Nanobody variants against a Labrys STAS/SEC14 domain-containing protein

Target, a STAS/SEC14 domain-containing protein from Labrys: MVELHKHGALLTLRYLPPYGDRDERAYLDALIEIGRNESAFALLAVFAGGGGLSPAGEREQALWFKATRERFERHCRALAIVRPDANPRMIETFQRLWSMPLTATSDEQAARRFITQHMETA

Starting nanobody, numbered sequentially along the chain: EVQLVESGGGVVQPGGSLRLSCAASGFTLSDGVSYWYRQAAGIERELIATIFSDGGTEYVDSVKGRFTISRDNSENTMYLQMNSLRAEDTGLYYCARVPLNFQWYEYWGQGTLVTVSS

Predicted starting complex, target first:
Amino acid sequence: MVELHKHGALLTLRYLPPYGDRDERAYLDALIEIGRNESAFALLAVFAGGGGLSPAGEREQALWFKATRERFERHCRALAIVRPDANPRMIETFQRLWSMPLTATSDEQAARRFITQHMETA
Amino acid sequence: EVQLVESGGGVVQPGGSLRLSCAASGFTLSDGVSYWYRQAAGIERELIATIFSDGGTEYVDSVKGRFTISRDNSENTMYLQMNSLRAEDTGLYYCARVPLNFQWYEYWGQGTLVTVSS
């Protein structure tokens, strides 16, 4: 199940069970929609550790990243990734990929506090 | 089909050199972040070198200055050049890769054995 919600400047992407055949397309479409933002925003991305991509889906995501990275970084004030398996290596890897303040955590409330803190300085 | 295949392991004297290769198929290495890990007997896998999609590199202190990670995008292959090898470098060497995204999932090779002994 993939859901994308916007509340004010906060975008929330959820990729959670139950998983289904349409989830990959829905996730990739959500990335495209997020990448169209032209005003300041924050992204909360919530995963359960399942719902991987096919090789074709992974390629599309990589092309999206390469085409969108600069524009996304210009507008995204904070990125918080929620995963049950979050660890410091994941944060270090993501920080090399993305330049905005970011965190990865298993605690959604900690992720929301991180976003609030960084949106207050915008 | 997605595969990572390591090669280049072998037996080498202390102070010697080896070059490991990790050939990728079914995906493009530069579309993700790639790693070398090693595992000695009785020890957990240790991350030793990282190459990012932009070509930037990072190393753990124990190999810094001796090992060099690199990538040949035209061959879709990454390498680990290991110089000044020591007995404690003996172990099974794995390549691993994660895609560029907000998700996190890893692909792993089968490993190639490096033995440093006199």

All structures and effects on binding described here were computed, and none was measured.

Trial 1. The binder mutation F102Y, in CDR3, was predicted to destabilize the complex. F102 had sat in a hydrophobic pocket formed by target L31, L43, F47, W64, F72, L79 and W98. The tyrosine variant could not be placed reliably on the target, perhaps because its added hydroxyl was costly to bury among nonpolar side chains. The starting sequence remained the working design.

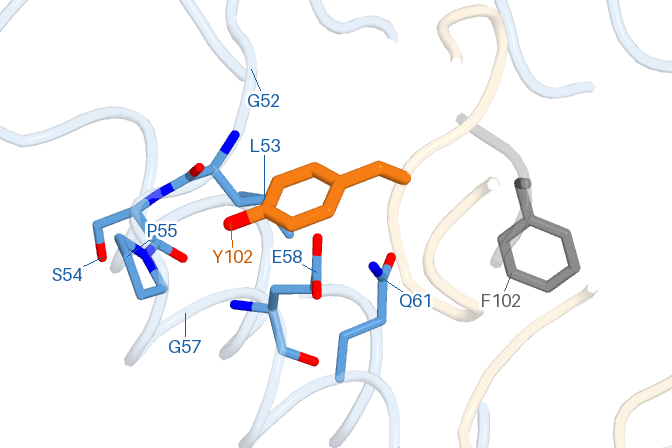
F102Y laid onto the earlier design's pose near target L53, E58 and Q61, with the old side chain gray, the new one orange and target residues blue. Dashes in these pictures mark polar contacts in a single prediction; the text counts only contacts that most of the models share.

Trial 2. F27S+Q103W was also predicted to destabilize the complex. Binder F27 in CDR1 had only grazed target E58, whereas Q103 in CDR3 had rested against target Y27, F47 and L53. Tryptophan may have been too bulky there, but no dependable binding mode emerged, and neither mutation was tried alone.

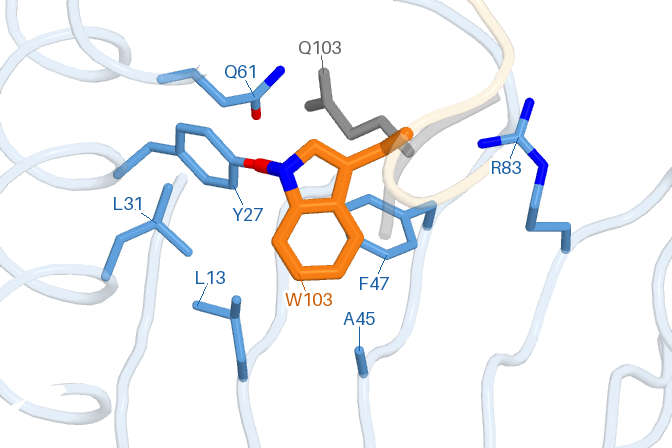
Q103W with target Y27, L31, F47 and Q61.

Trial 3. With F102V, the prediction was a destabilized complex. Valine kept the position hydrophobic but gave up the ring that had reached target W64, F72 and their neighbors. The binder's placement became uncertain, suggesting that the pocket needed size and shape as well as nonpolar character.

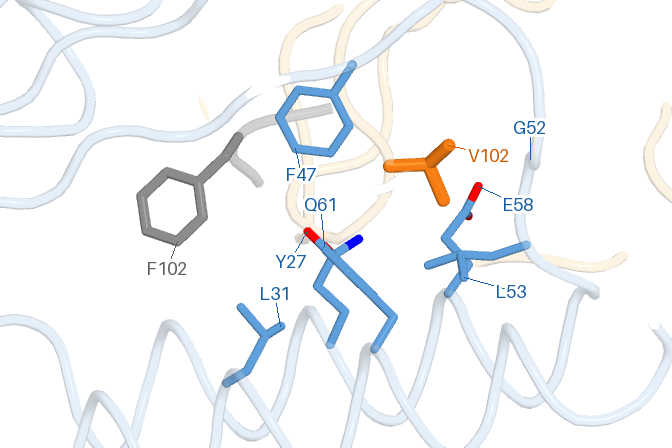
F102V overlaid on the earlier design's pose, beside target Y27, L31 and F47.

Trial 4. L100I+F102I, both in CDR3, was predicted to destabilize the complex. Binder L100 had lain against target F65 and L97, near the pocket holding F102. Isoleucine branches next to the backbone and may have fitted either site poorly, although the model gave no trustworthy arrangement in which to check this.

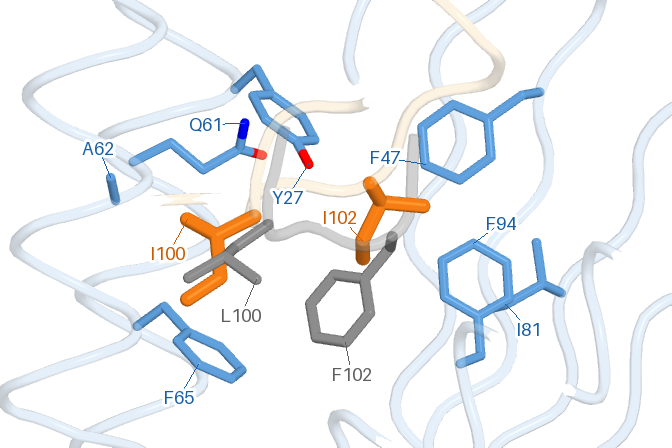
L100I+F102I laid onto the earlier design's pose, with target F47, Q61, F65 and F94.

Trial 5. Combining S30D+F102Y was predicted to destabilize the complex. Binder S30 in CDR1 had been at the edge of contact with target K66, so an aspartate could in principle have offered a complementary charge. As with F102Y alone, however, the binder found no reliable position, and the effect of S30D stayed unknown.

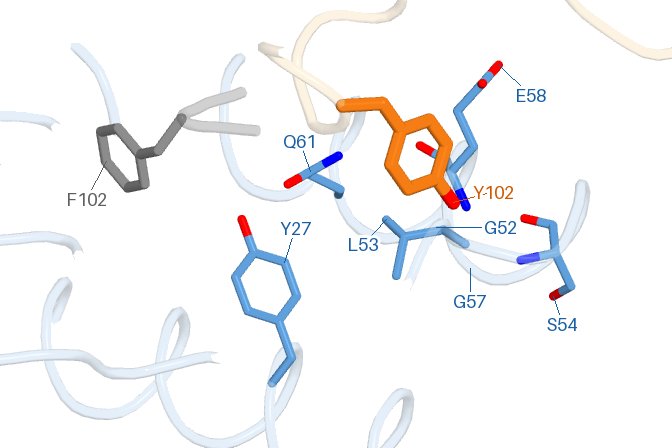
F102Y superimposed on the earlier design's pose, near target Y27, L53 and Q61.

Trial 6. For F102N+Y105T, the computed effect was destabilizing. Binder Y105 in CDR3 had no consistent target contact at this stage, while F102 had filled the hydrophobic pocket. A small polar amide in place of that ring was the likelier cause, though the variant's geometry was unresolved and the mutations were not separated.

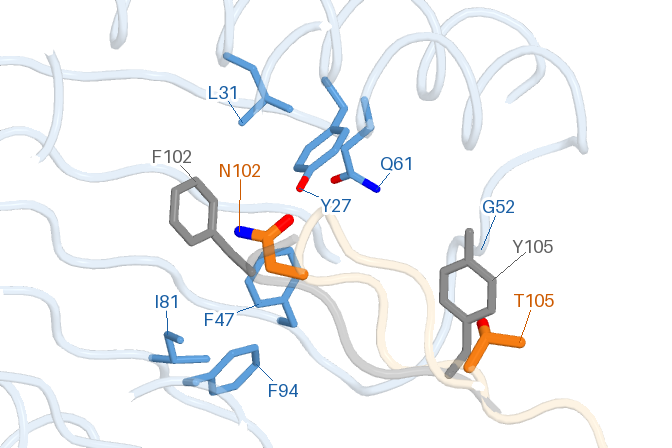
F102N+Y105T laid onto the earlier design's pose, with target Y27, F47, G52 and I81.

Trial 7. R97H, at the start of CDR3, was predicted to destabilize the complex. Binder R97 had formed a salt bridge with target E58. Histidine is shorter and mostly uncharged at neutral pH, so it probably could not maintain that pairing, but the modelled complex was too uncertain to show its contacts.

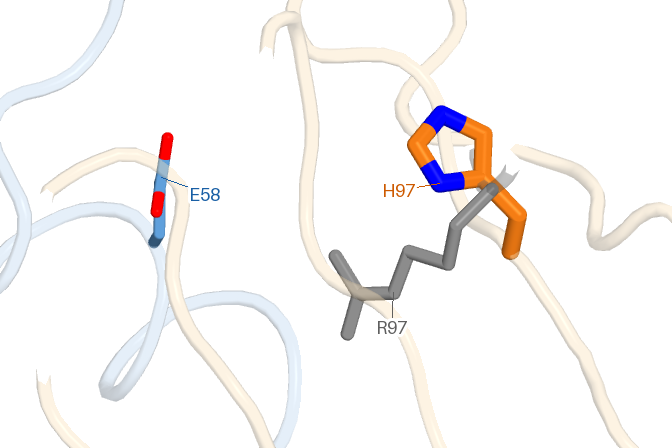
Binder R97H beside target E58.

Trial 8. F102V+Y105M was likewise predicted to destabilize the complex. It removed the pocket-filling ring and changed a tyrosine that had no steady partner, leaving no convincing binding mode. Methionine evidently did not rescue F102V, and the working design was still the starting sequence.

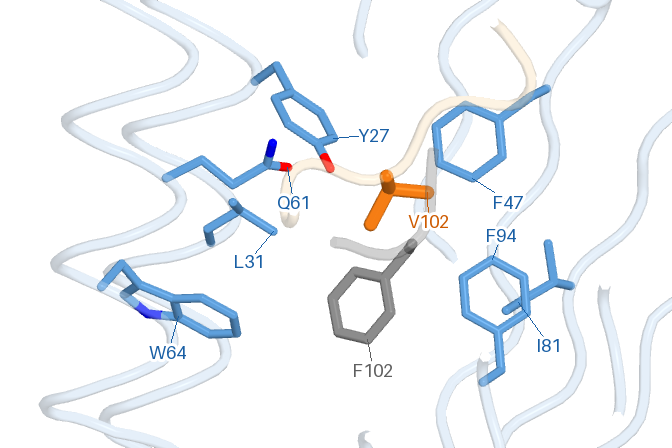
F102V overlaid on the earlier design's pose, among target L31, F47, W64 and I81.

Trial 9. N101G, in CDR3, was predicted to stabilize the complex and entered the working design. The asparagine had touched and hydrogen-bonded to target Q61, whereas glycine made a backbone hydrogen bond to target W98. Binder D31 gained packing against target R59, while L100 lost contact with target L97 and Y107 lost its hydrogen bond to target E58. Glycine allows backbone angles that other residues resist, which may have let the loop settle better beside F102.

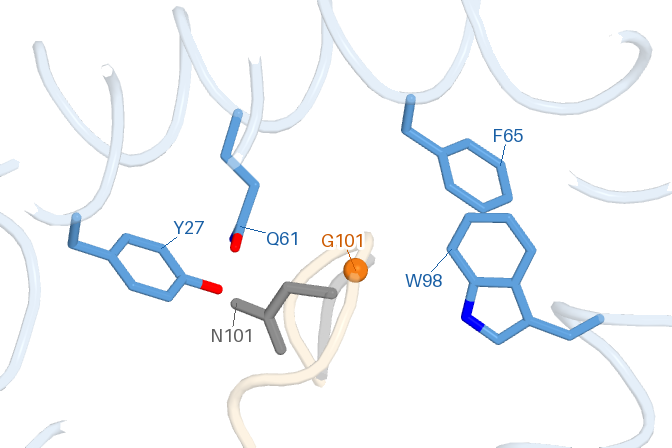
N101G with target Y27, Q61, F65 and W98.

Trial 10. S53Y+E58D, both in the binder's CDR2, was predicted to stabilize the complex greatly, and both mutations were carried forward. S53 had scarcely reached target K66, but Y53 lay against target F65, K66 and L97. Binder D58 kept the glutamate's salt bridge to target R96. Target K66 also gained a hydrogen bond to the backbone of binder S30 and packing from L100, and binder P99 met target E58. The ring's coverage of nonpolar surface was the more plausible source of the gain, though neither mutation was tried alone.

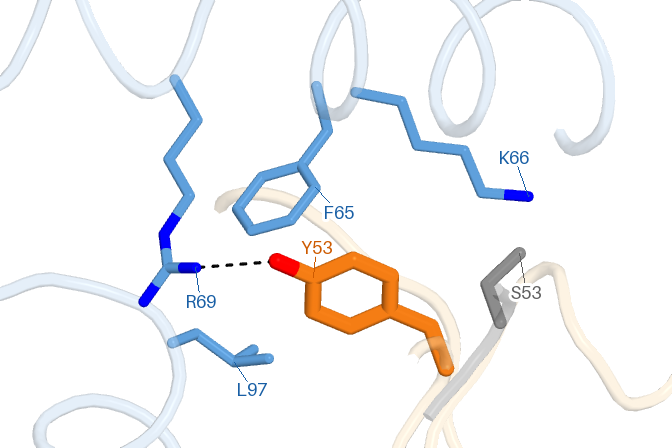
S53Y with target F65, K66, R69 and L97.

Trial 11. L100T was predicted to destabilize the complex. In the working design, binder L100 had contacted target A62, F65, K66 and L97. Threonine retained the backbone hydrogen bond to target Q61 but packed only against F65, and binder Q103 lost contact with target L53. A shorter, more polar side chain apparently covered too little of this helical surface.

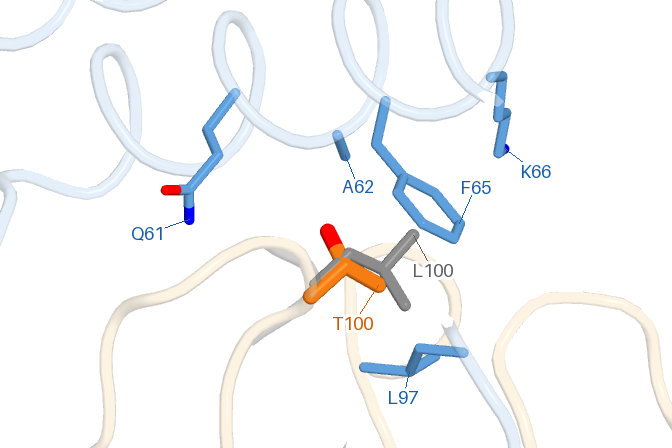
L100T among target Q61, A62, F65, K66 and L97.

Trial 12. For Y53M+Y107H, the predicted destabilization was large. Binder M53 kept target L97 and reached R69, but gave up F65 and K66. In CDR3, Y107 had brushed target L53 and E58, and histidine brushed only E58. Binder Q103 gained contact with target Y15 and hydrogen bonds to the backbone of target G50 and G51, which did not compensate. Losing either tyrosine could have contributed.

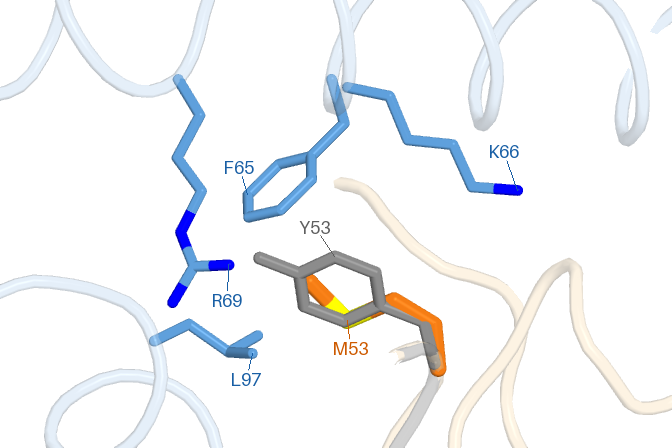
Y53M with target F65, K66, R69 and L97.

Trial 13. Q103N left the predicted stability about the same and was not adopted. The shorter amide still touched target F47, lost Y27 and L53, and added a hydrogen bond to target Q61. The new polar contact may have offset the reduced packing.

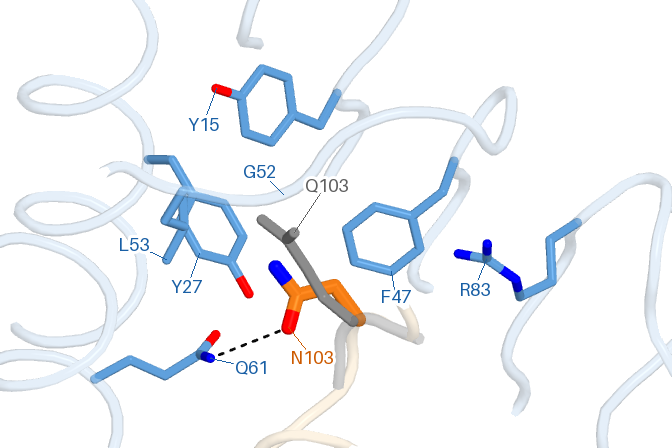
Q103N with target Y27, F47, L53 and Q61.

Trial 14. V33I+Y53M was predicted to destabilize the complex. Binder V33 in CDR1 had fitted against target T93 and L97, which the larger isoleucine only skimmed. M53 this time kept the tyrosine's partners, target F65, K66 and L97. Binder L100 lost target L97, while Q103 gained target Y15 and a hydrogen bond to the G50 backbone. Looser packing around target L97 was a possible cause, though the mutations' separate shares were unknown.

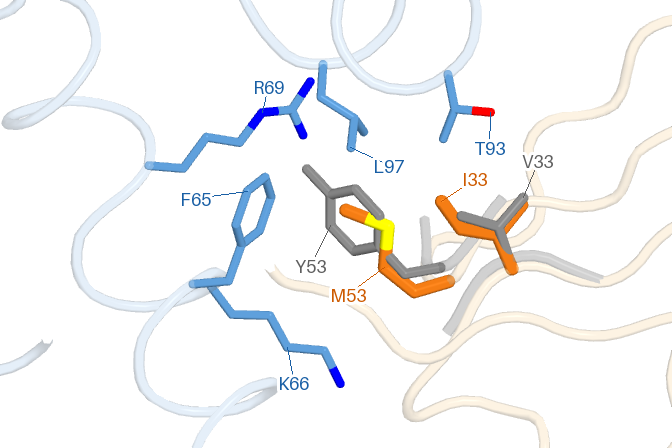
V33I+Y53M with target F65, K66, T93 and L97.

Trial 15. With D58P in CDR2, the model predicted a destabilized complex. The aspartate's salt bridge to target R96 disappeared, and proline made no lasting contact. Binder L47 also parted from target R89, and Y105 lost packing against target E58, although F52 gained target L97 and Q103 bonded to the target G51 backbone. Both the missing charge and proline's restriction of the backbone may have mattered.

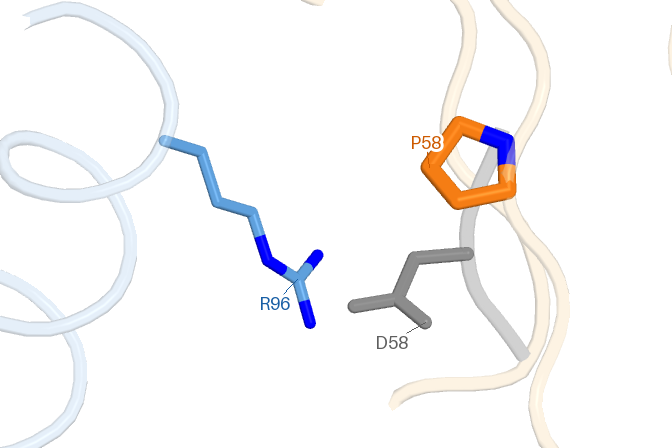
Binder D58P beside target R96.

Trial 16. R97K+G101M was predicted to destabilize the complex. Lysine preserved the salt bridge to target E58. Methionine replaced glycine's backbone hydrogen bond to target W98 with packing against target Q61, W64, F65 and W98, while binder L100 lost target K66 and F102 lost target F72. The added bulk may have shifted its neighbors in the loop, though a cost from lysine could not be excluded.

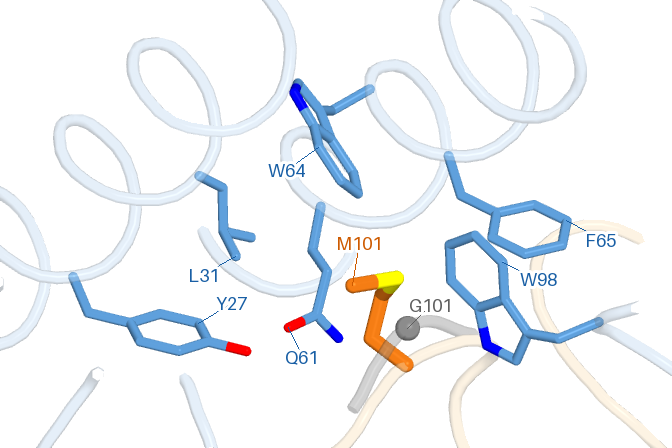
G101M among target Q61, W64, F65 and W98.

Trial 17. Q103N+Y105F had essentially no predicted effect on stability, so the working design stood. Binder N103 kept only target F47. Y105 had by now been touching target G52 and E58, with hydrogen bonds to E58 and the target L53 backbone, whereas phenylalanine lay along target G50, G51 and G52. Ring contact with this glycine-rich stretch may have made up for the missing hydroxyl.

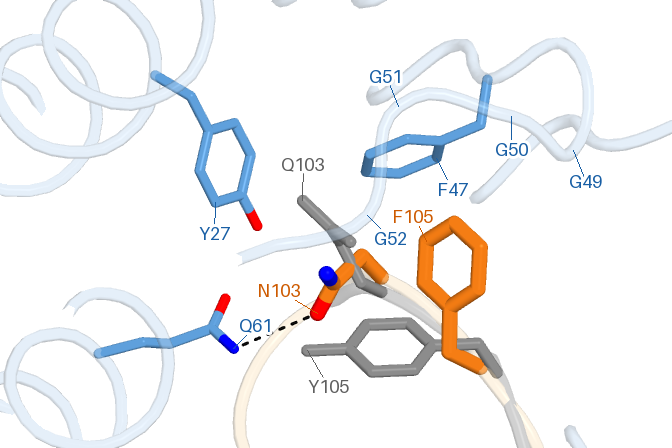
Q103N+Y105F with target F47, G50, G51, G52 and Q61.

Trial 18. T28L+F52Y was predicted to stabilize the complex, and both mutations were kept. Binder T28 in CDR1 had made no steady contact, and leucine only just reached target R59. In CDR2, Y52 rested against target R96 as phenylalanine had, while that arginine's salt bridge moved from binder D58 to D54. These modest changes did not clearly explain the gain or assign it to either mutation.

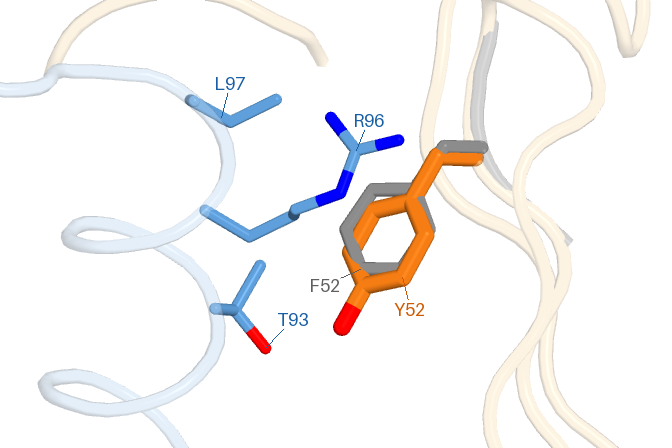
F52Y with target T93, R96 and L97.

The highest-ranked design carried T28L+F52Y+S53Y+E58D+N101G and was predicted to form a far more stable complex than the starting nanobody.

Final sequence: EVQLVESGGGVVQPGGSLRLSCAASGFLLSDGVSYWYRQAAGIERELIATIYYDGGTDYVDSVKGRFTISRDNSENTMYLQMNSLRAEDTGLYYCARVPLGFQWYEYWGQGTLVTVSS

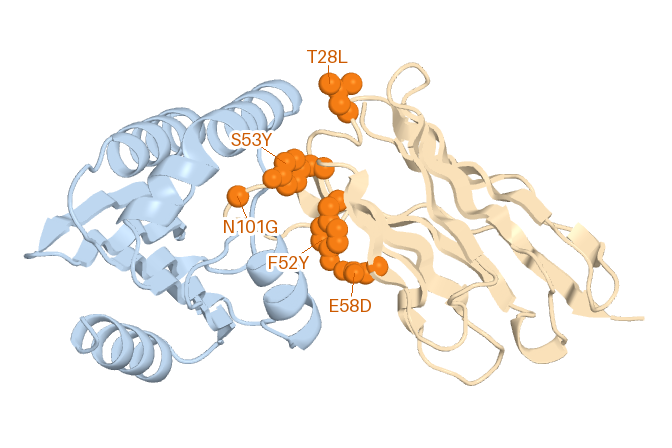
The whole final complex, with the target pale blue, the binder pale orange and side chains that differ from the start as orange spheres.

The predictions favored a binder anchored by CDR3, with phenylalanine at 102 in the target's hydrophobic pocket, glycine at 101 and leucine at 100 across target A62, F65, K66 and L97. Binder W104 lay against target R83, M90, T93 and F94, but was never varied. Positions 103 and 105 were more forgiving, accepting asparagine at 103 with or without phenylalanine at 105.

Around that core, the favored design had tyrosines at binder 52 and 53, against target R96 and the F65, K66 and L97 patch respectively, with valine at 33 and leucine at 28. Its charges complemented the target's: binder D31 paired with target R59 and K66, D54 with target R96, R97 with target E58, and E106 with target R89.

The predictions argued against replacing binder F102, since every variant that did so fared worse, and against histidine at 97, threonine at 100 and proline at 58. Methionine at 53 or 101, tryptophan at 103, isoleucine at 33 and histidine at 107 were also suspect, though each appeared only in paired mutations. Added contacts alone were a poor guide, because several variants gained them and were still predicted to destabilize the complex.